# Nanobody mutations against ribosomal silencing factor RsfS

Target, RsfS from Candidatus Kinetoplastibacterium: MNDEITKLENCVISLLNDFKAKDIKIINTSKSTALFDKIIIATATSNTHARAIALNTSKLQKTFKYKKIKGHIEGIDNGEWIVIDLNYIIVHIMQTSIRNFYNLEDYWNNITL

Starting nanobody: QVQLVESGGGLVQAGGSLRLSCTASGYAVSELVMAWYRQAPGKERELVAAIRSDGKLLYADSVKGRFTISRDNTKNTVSLQMDSLKPEDTAVYYCNADLLIGGGARRERFWGQGTQVTVSS

Folding the sequences together gives this model.
Amino acid sequence: MNDEITKLENCVISLLNDFKAKDIKIINTSKSTALFDKIIIATATSNTHARAIALNTSKLQKTFKYKKIKGHIEGIDNGEWIVIDLNYIIVHIMQTSIRNFYNLEDYWNNITL
Amino acid sequence: QVQLVESGGGLVQAGGSLRLSCTASGYAVSELVMAWYRQAPGKERELVAAIRSDGKLLYADSVKGRFTISRDNTKNTVSLQMDSLKPEDTAVYYCNADLLIGGGARRERFWGQGTQVTVSS
């Protein structure tokens, strides 16, 4: 279980780098919630860039044959903020202004440290 | 379940003004991220303006200085004052609400039906 989550995380990071996503942040959430273990946030430069990242990231569900990995994508039509649910890892692809506005990182930095 | 109803769209001459209103039910607008989006024919839906629960604002560069988003917690409404309107502002305008779950790890998005704004030259 933990080994496969680490492999999934590494595959996500590798893919984000290959697609030139910027400012990749990894947040360990396993001590704060049982619903998922990690949040990964990365910046895309356009709607088209965000969609390309998201579609390829969601394909990782085929590589990891867990009982519950779904690969659901939210927000692909807008492209400013796309969420890819890989069950144990939630991936957020955001354009800069939206990322700064929502500031999800600040929430997690301020709870239980 | 959040329901959003827009009003205030219409036809206006370039340089004119309109005020859009969005009434929410099922949730307090003070607990949501509220936004206006627009979509012109053949174009992708784009963010126009947003207001966070703590009052932080975001505007698209194309409307900055001309449009003002505001929130009335007593009426549970969000408004968009649109001044100095241009033909390029012609679009269907949608009210949006985001409910952030688990610190925003997941979100639930709600949309209104849209209201037409047409700016004639």
């Amino acid at each position: 279980m933990n080994d496969e989550i680490t492999k999934l995380e590494n595959c996500v990071i590798s893919l984000l780098n290959d697609f030139k996503a910027k400012d990749i942040k990894i947040i360990n959430t396993s001590k704060s919630t049982a619903l998922f273990d990690k949040i990964i946030i990365a910046t895309a430069t356009s709607n088209t860039h965000a969609r390309a990242i998201a579609l390829n990231t969601s394909k990782l569900q085929k590589t990891f044959k867990y009982k519950k990995i779904k690969g659901h994508i939210e927000g692909i039509d807008n492209g400013e903020w796309i969420v890819i649910d890989l069950n144990y890892i939630i991936v957020h692809i955001m354009q800069t202004s939206i990322r700064n506005f929502y500031n999800l990182e600040d929430y997690w930095n301020n709870i239980t440290l | 379940q959040v329901q959003l109803v827009e009003s205030g769209g219409g036809l206006v001459q370039a340089g004119g003004s309109l005020r859009l209103s969005c009434t929410a039910s099922g949730y307090a607008v003070s607990e949501l991220v509220m936004a206006w989006y627009r979509q012109a024919p053949g174009k992708e839906r784009e963010l126009v303006a947003a207001i966070r629960s703590d009052g932080k604002l975001l505007y698209a560069d194309s409307v900055k200085g001309r449009f003002t988003i505001s929130r009335d917690n007593t009426k549970n409404t969000v408004s968009l004052q649109m001044d100095s309107l241009k033909p390029e502002d012609t679009a269907v305008y949608y009210c949006n609400a985001d409910l952030l779950i688990g610190g925003g790890a997941r979100r639930e998005r709600f949309w209104g039906q849209g209201t037409q704004v047409t700016v004639s030259s």

## The site

Residues are numbered sequentially, without an antibody numbering scheme, and every mutation is in the nanobody. Structures and changes in binding come from computed predictions and their score, not from experiments.

The site spans helices, strands and loops of RsfS. Initially, the nanobody's CDR1 and CDR2 loops gather around target Phe101, while CDR3 reaches target Phe36, Ile39, Trp81, Asp85, His92 and Tyr102. In the framework, Tyr37 hydrogen-bonds to target Glu80, and Glu44 meets target Asn47 and Arg51.

Each mutant is built from and compared with the incumbent, the best design so far.

## Phenylalanine in place of Arg106

This CDR3 mutant is superior by the score and becomes the incumbent. Arginine forms a salt bridge with target Asp85, whereas phenylalanine packs against target Phe36 and Ile90. Nanobody Gly103 also gains a backbone hydrogen bond to target Trp108. Covering these nonpolar side chains is apparently worth more than the charge pair.

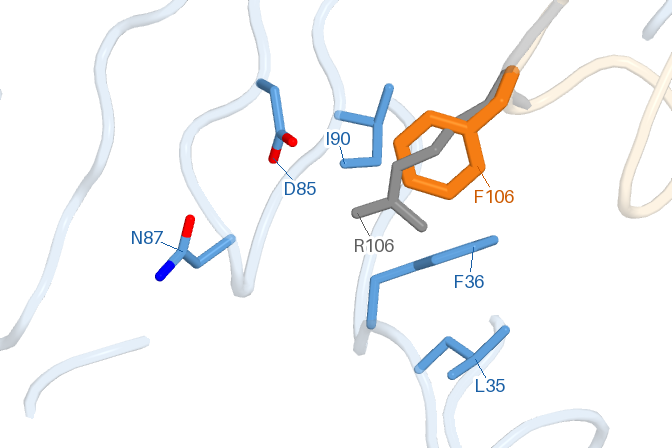
Phenylalanine (orange, new) in place of Arg106 (gray, old), with target Phe36, Asp85 and Ile90 (blue). Here and below, any dashes link polar atoms that lie close in one sampled model; the text goes by what most predictions agree on, which may be fewer bonds.

## Proline in place of Ala50

The predicted effect is negative, and alanine stays. Both residues rest against target Phe101, so the contacts offer no explanation. Proline lacks a backbone NH and may distort the strand at the start of CDR2.

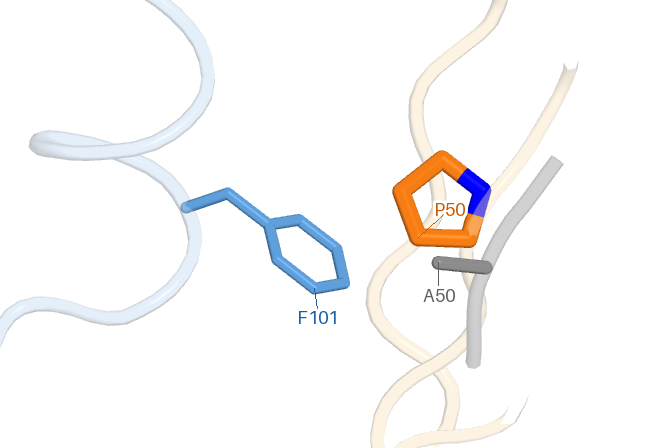
Proline in place of Ala50, beside target Phe101.

## Asparagine in place of Leu57, alanine in place of Gly102, leucine in place of Phe106

The mutant is far inferior by the score and is dropped. In the incumbent, Leu57 in CDR2 and Gly102 in CDR3 only graze the target, while Phe106 covers target Phe36 and Ile90. Losing that ring is a plausible cause, but the mutant has no reliable pose to inspect.

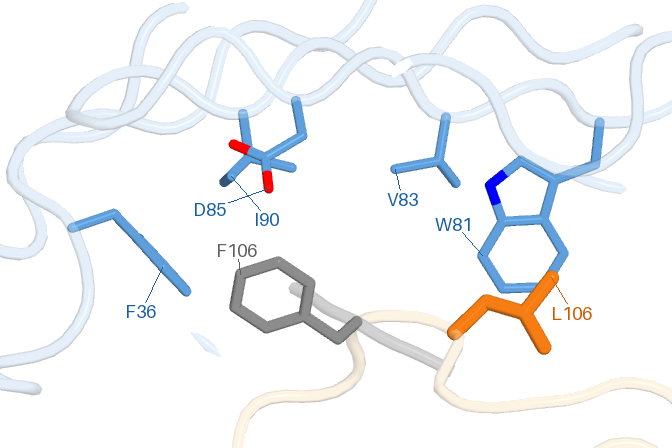
Leucine in place of Phe106, with target Phe36 and Ile90.

## Alanine in place of Leu57, valine in place of Asp98, serine in place of Gly102

Together these have a positive predicted effect, and all are carried forward. Ser102 settles against target Phe36, which glycine only brushes, and Ala57 remains peripheral. Val98 in CDR3 gives up aspartate's hydrogen bond to target Tyr102, and nanobody Lys56 loses its hold on target Asn100 and Phe101. Those contacts seem dispensable, though no single mutation can be credited.

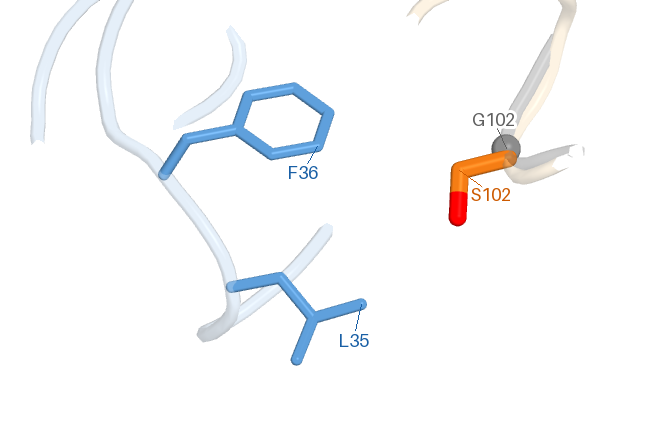
Serine in place of Gly102, near target Leu35 and Phe36.

## Proline in place of Ala50

On this incumbent, the predicted effect is strongly negative, so alanine remains. Proline still meets target Phe101, and framework Leu47 gains packing on target Ile98. The contacts do not account for the loss, which again suggests backbone strain.

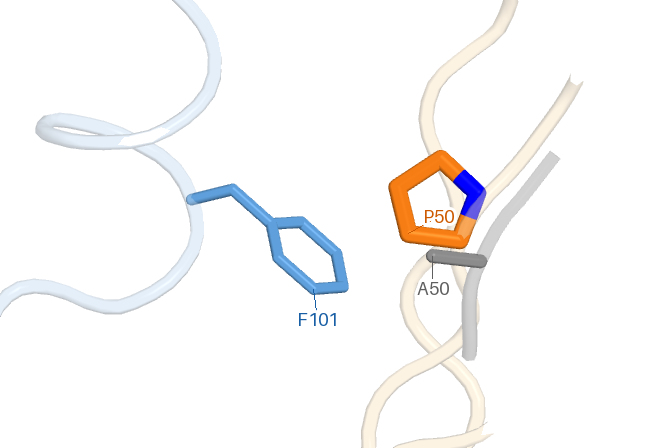
Proline in place of Ala50, next to target Phe101.

## Tyrosine in place of Leu58, tryptophan in place of Leu100, serine in place of Gly104

By the score this mutant is much inferior, and it is discarded. In the incumbent, Leu58 in CDR2 lies against target Phe101, Leu100 in CDR3 lies against target Tyr102, and Gly104 skims target Trp81, His92 and Leu104. Every replacement adds bulk, so crowding is possible, but the pose is too uncertain to tell.

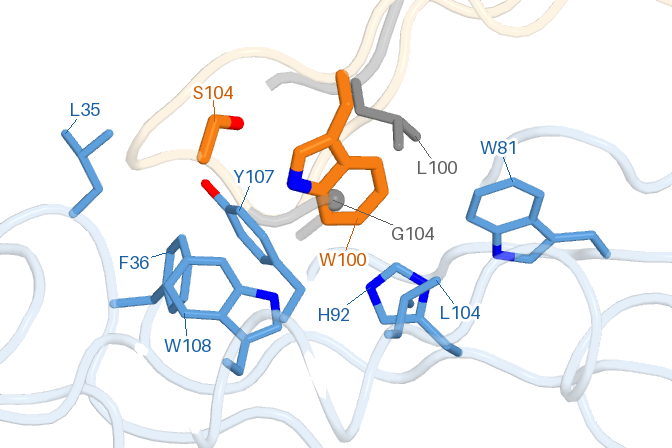
Tryptophan in place of Leu100 and serine in place of Gly104, with target Trp81, His92 and Leu104.

## Asparagine in place of Ala105

A large negative effect is predicted, and the incumbent stands. Alanine in CDR3 sits against target Phe36 and Ile39, its backbone hydrogen-bonded to target His92. Asparagine still contacts all three and adds target Ile90, but nanobody Ser102 leaves target Phe36 and Glu44 loses its bond to target Asn47. This largely nonpolar spot probably accommodates a bigger, polar side chain poorly.

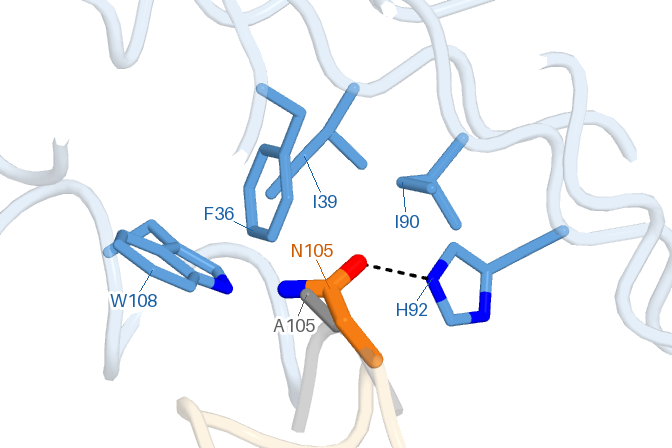
Asparagine in place of Ala105, among target Phe36, Ile39, Ile90 and His92.

## Arginine in place of Lys56

The score is essentially unchanged, and lysine stays. Either side chain makes only glancing contact with target Phe101, consistent with little effect from exchanging positive charges at this CDR2 position.

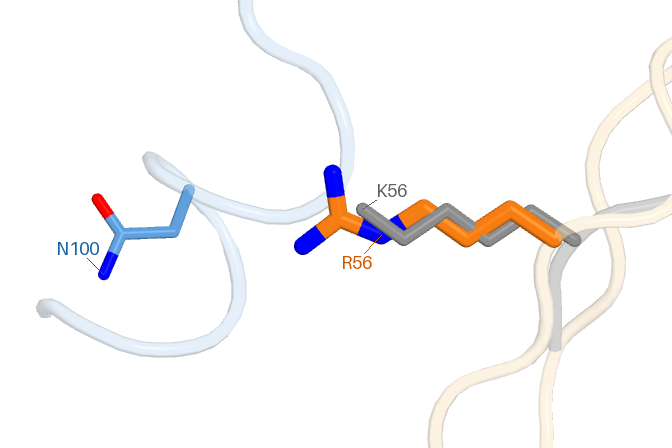
Arginine in place of Lys56, near target Asn100.

## Asparagine in place of Arg52, glycine in place of Ser102, methionine in place of Phe106

This combination is inferior by the score and is not kept. Asn52 in CDR2 still packs on target Phe101 but lacks arginine's hydrogen bond to its backbone. Gly102 comes away from target Phe36, and Met106 finds no steady partner. Uncovering Phe36 may be the main cost, despite a new hydrogen bond from nanobody Arg109 to target Asn78.

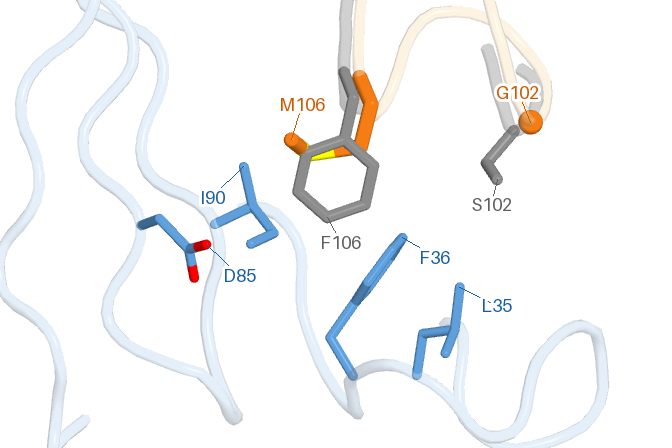
Methionine in place of Phe106 and glycine in place of Ser102, with target Phe36 and Ile90.

## Threonine in place of Val33, serine in place of Arg52, arginine in place of Lys56

The predicted effect is positive, making this mutant the incumbent. Thr33 in CDR1, similar in shape to valine, still packs against target Phe101 and Tyr102. Ser52 stays against Phe101, while the hydrogen bond to that residue's backbone passes from Arg52 to Arg56. Nanobody Leu100 gains packing on target Trp81, and Glu44 loses its bond to target Asn47. Since Arg56 alone is neutral on the earlier background, the smaller Ser52 may be making room for it.

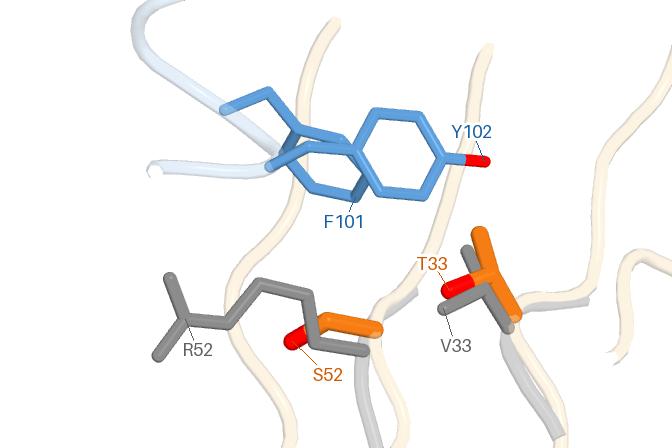
Threonine in place of Val33 and serine in place of Arg52, beside target Phe101 and Tyr102.

## Leucine in place of Ala57, glutamate in place of Ser102, leucine in place of Arg107

The mutant is about level by the score, so the incumbent holds. Arg107 in CDR3 pairs with target Glu74, packs on target Trp81 and hydrogen-bonds to its backbone. Leucine only packs, against these two and target Val83, but nanobody Arg109 picks up a bond to the Trp81 backbone. Glu102 touches target Leu35 as well as Phe36, and Leu57 stays marginal. Gains and losses may cancel.

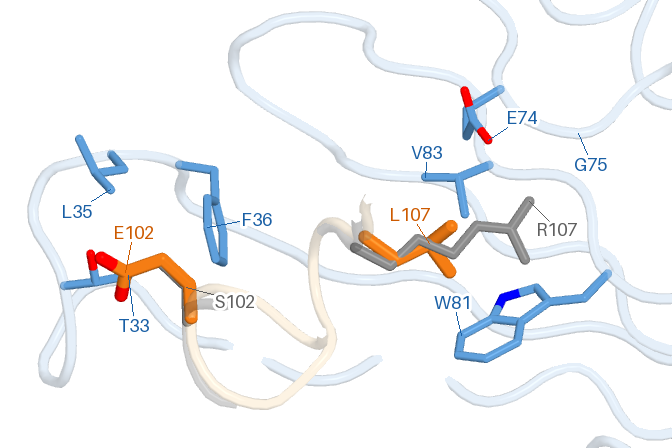
Leucine in place of Arg107 and glutamate in place of Ser102, with target Phe36, Glu74 and Trp81.

## Threonine in place of Ala50, proline in place of Ile51, methionine in place of Phe106

The predicted effect is sharply negative, with no dependable pose, and nothing is retained. Ile51 hardly reaches target Phe101, so proline there might act through the CDR2 backbone. The mutant also alters Ala50, which rests on Phe101, and removes the ring covering target Phe36 and Ile90. These possible causes cannot be separated.

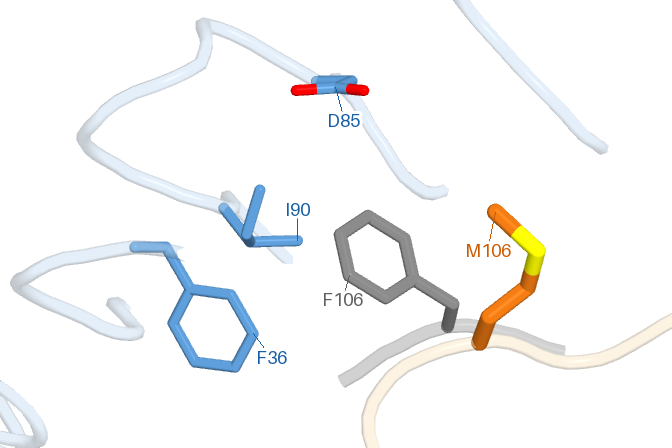
Methionine in place of Phe106, laid onto the incumbent's pose, with target Phe36 and Ile90.

## Proline in place of Ala50, arginine in place of Ser52, leucine in place of Ser102

Far inferior by the score, this mutant is set aside. Arg52 reclaims the hydrogen bond to the target Phe101 backbone, and nanobody Arg56 loses it. Leu102 only brushes target Phe36, and nanobody Arg109 loses a salt bridge with target Glu74. Pro50 still meets Phe101 but is a suspect, given its effect alone.

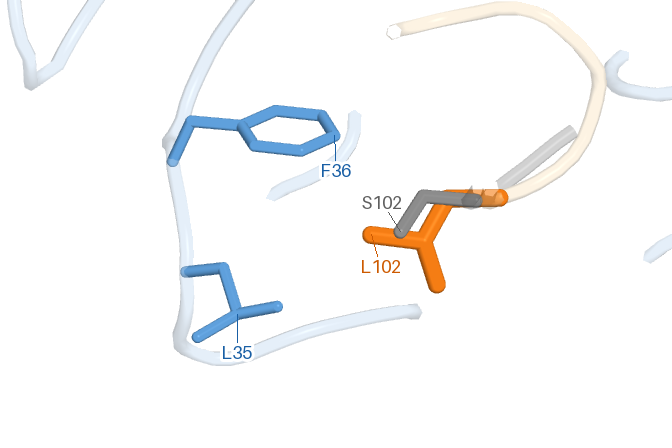
Leucine in place of Ser102, near target Leu35 and Phe36.

## Leucine in place of Thr33, tyrosine in place of Arg56, tryptophan in place of Arg107

These give a strongly negative predicted effect and are dropped. No trustworthy pose emerges. The mutant enlarges a residue packed against target Phe101 and Tyr102 and removes two arginines that bond to the target's backbone, any of which could matter.

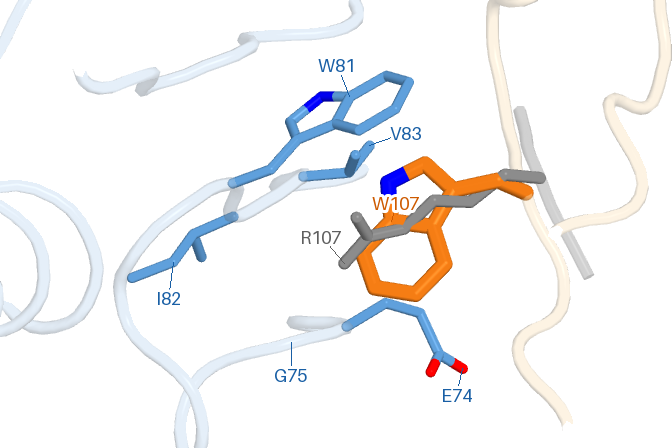
Tryptophan in place of Arg107, with target Glu74, Trp81 and Val83.

## Arginine in place of Ser52, leucine in place of Ser102, valine in place of Ala105

The mutant is inferior by the score, leaving the incumbent in place. Val105 keeps alanine's contacts and adds target Ile90 and Trp108. Leu102 packs on target Phe36 and takes over nanobody Gly103's backbone bond to Trp108. Arg52 again replaces Arg56 at the target Phe101 backbone. The extra contacts bring no net predicted benefit, and the cause is unclear.

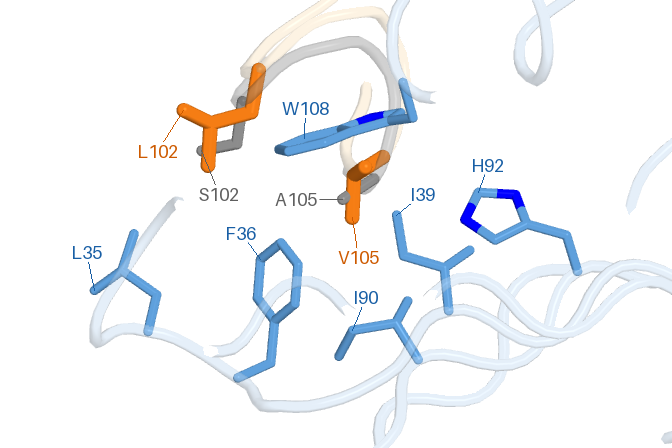
Valine in place of Ala105 and leucine in place of Ser102, with target Phe36, Ile39 and Trp108.

## Phenylalanine in place of Ala57, proline in place of Ser102, lysine in place of Ala105

The predicted effect is large and negative, and none is kept. Lys105 pairs with target Asp85 but approaches the like charge of target Lys70, and loses alanine's contacts with target Ile39 and His92. Pro102 leaves target Phe36, and nanobody Leu100 leaves target Tyr102, suggesting a displaced CDR3. Phe57 remains peripheral.

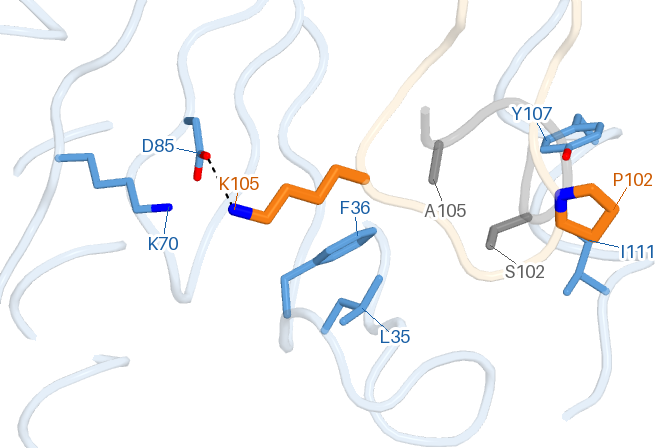
Lysine in place of Ala105 and proline in place of Ser102, with the incumbent laid onto the new pose near target Phe36, Lys70 and Asp85.

## Proline in place of Ala50

Here proline is far inferior by the score, and alanine is retained. Alanine packs against target Phe101, while the mutant cannot be placed with confidence. This fits a backbone that tolerates proline poorly.

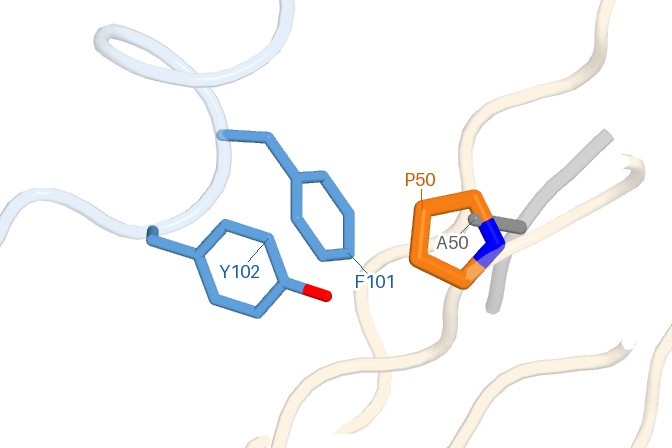
Proline in place of Ala50, with target Phe101 and Tyr102.

## Glycine in place of Ala57, tyrosine in place of Leu58, phenylalanine in place of Arg107

A strongly negative effect is predicted, and the incumbent stays. Gly57 remains marginal, and Tyr58 meets target Ser97 and Phe101 as leucine does. Phe107 packs on target Glu74, Trp81 and Val83 without arginine's polar bonds. Nanobody Arg109 also loses its bridge to Glu74, and Ala105 leaves target Ile39. Losing both bridges may contribute, though no mutation is isolated.

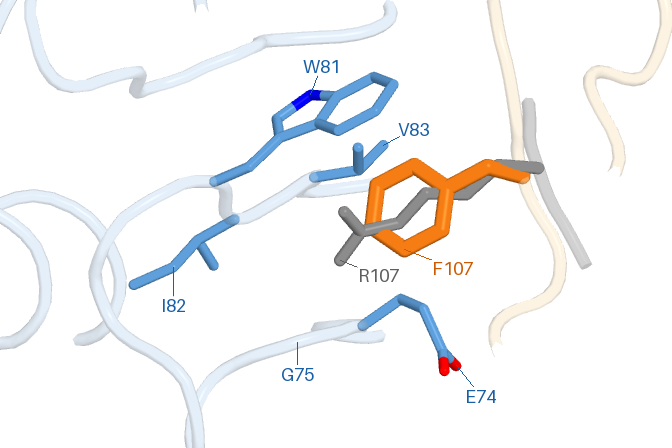
Phenylalanine in place of Arg107, with target Glu74, Trp81 and Val83.

## The final design

The best design carries Thr33, Ser52, Arg56, Ala57, Val98, Ser102 and Phe106. It is far superior to the start by the score, and its predicted interface is confident.

Final nanobody: QVQLVESGGGLVQAGGSLRLSCTASGYAVSELTMAWYRQAPGKERELVAAISSDGRALYADSVKGRFTISRDNTKNTVSLQMDSLKPEDTAVYYCNAVLLISGGAFRERFWGQGTQVTVSS

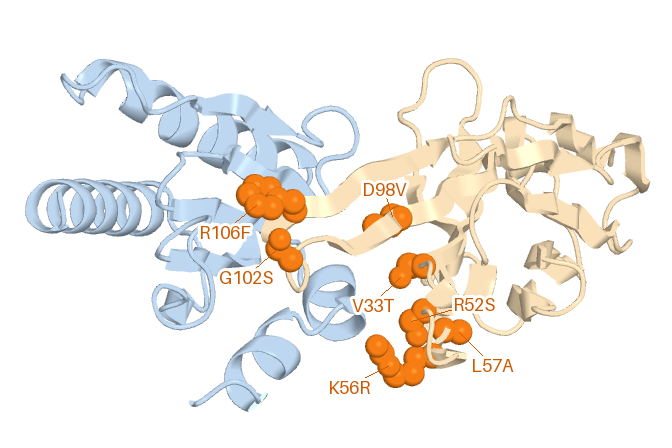
The final complex, with RsfS pale blue, the nanobody pale orange and mutated side chains as orange spheres.

## What the predictions favor

Around target Phe101, the predictions favor compact side chains at nanobody positions 33, 50 and 52, leucine at 58, and Arg56 reaching the target's backbone. At target Phe36, Ile39 and Ile90, they favor a small Ala105 beside an aromatic Phe106, the only mutation shown to help by itself.

Nanobody Leu100 covers target Trp81 and Tyr102, while Arg107 and Arg109 meet the acidic patch of target Glu74 and Asp77, although leucine at 107 is tolerated in one combination. Framework Tyr37 and Glu44 hold target Glu80 and Arg51 but are never varied.

The clearest things to avoid are proline at 50 and asparagine at 105. Other larger residues at 105, tyrosine at 58, aromatics at 107 and nonaromatic replacements for Phe106 also fare poorly, though only alongside other mutations.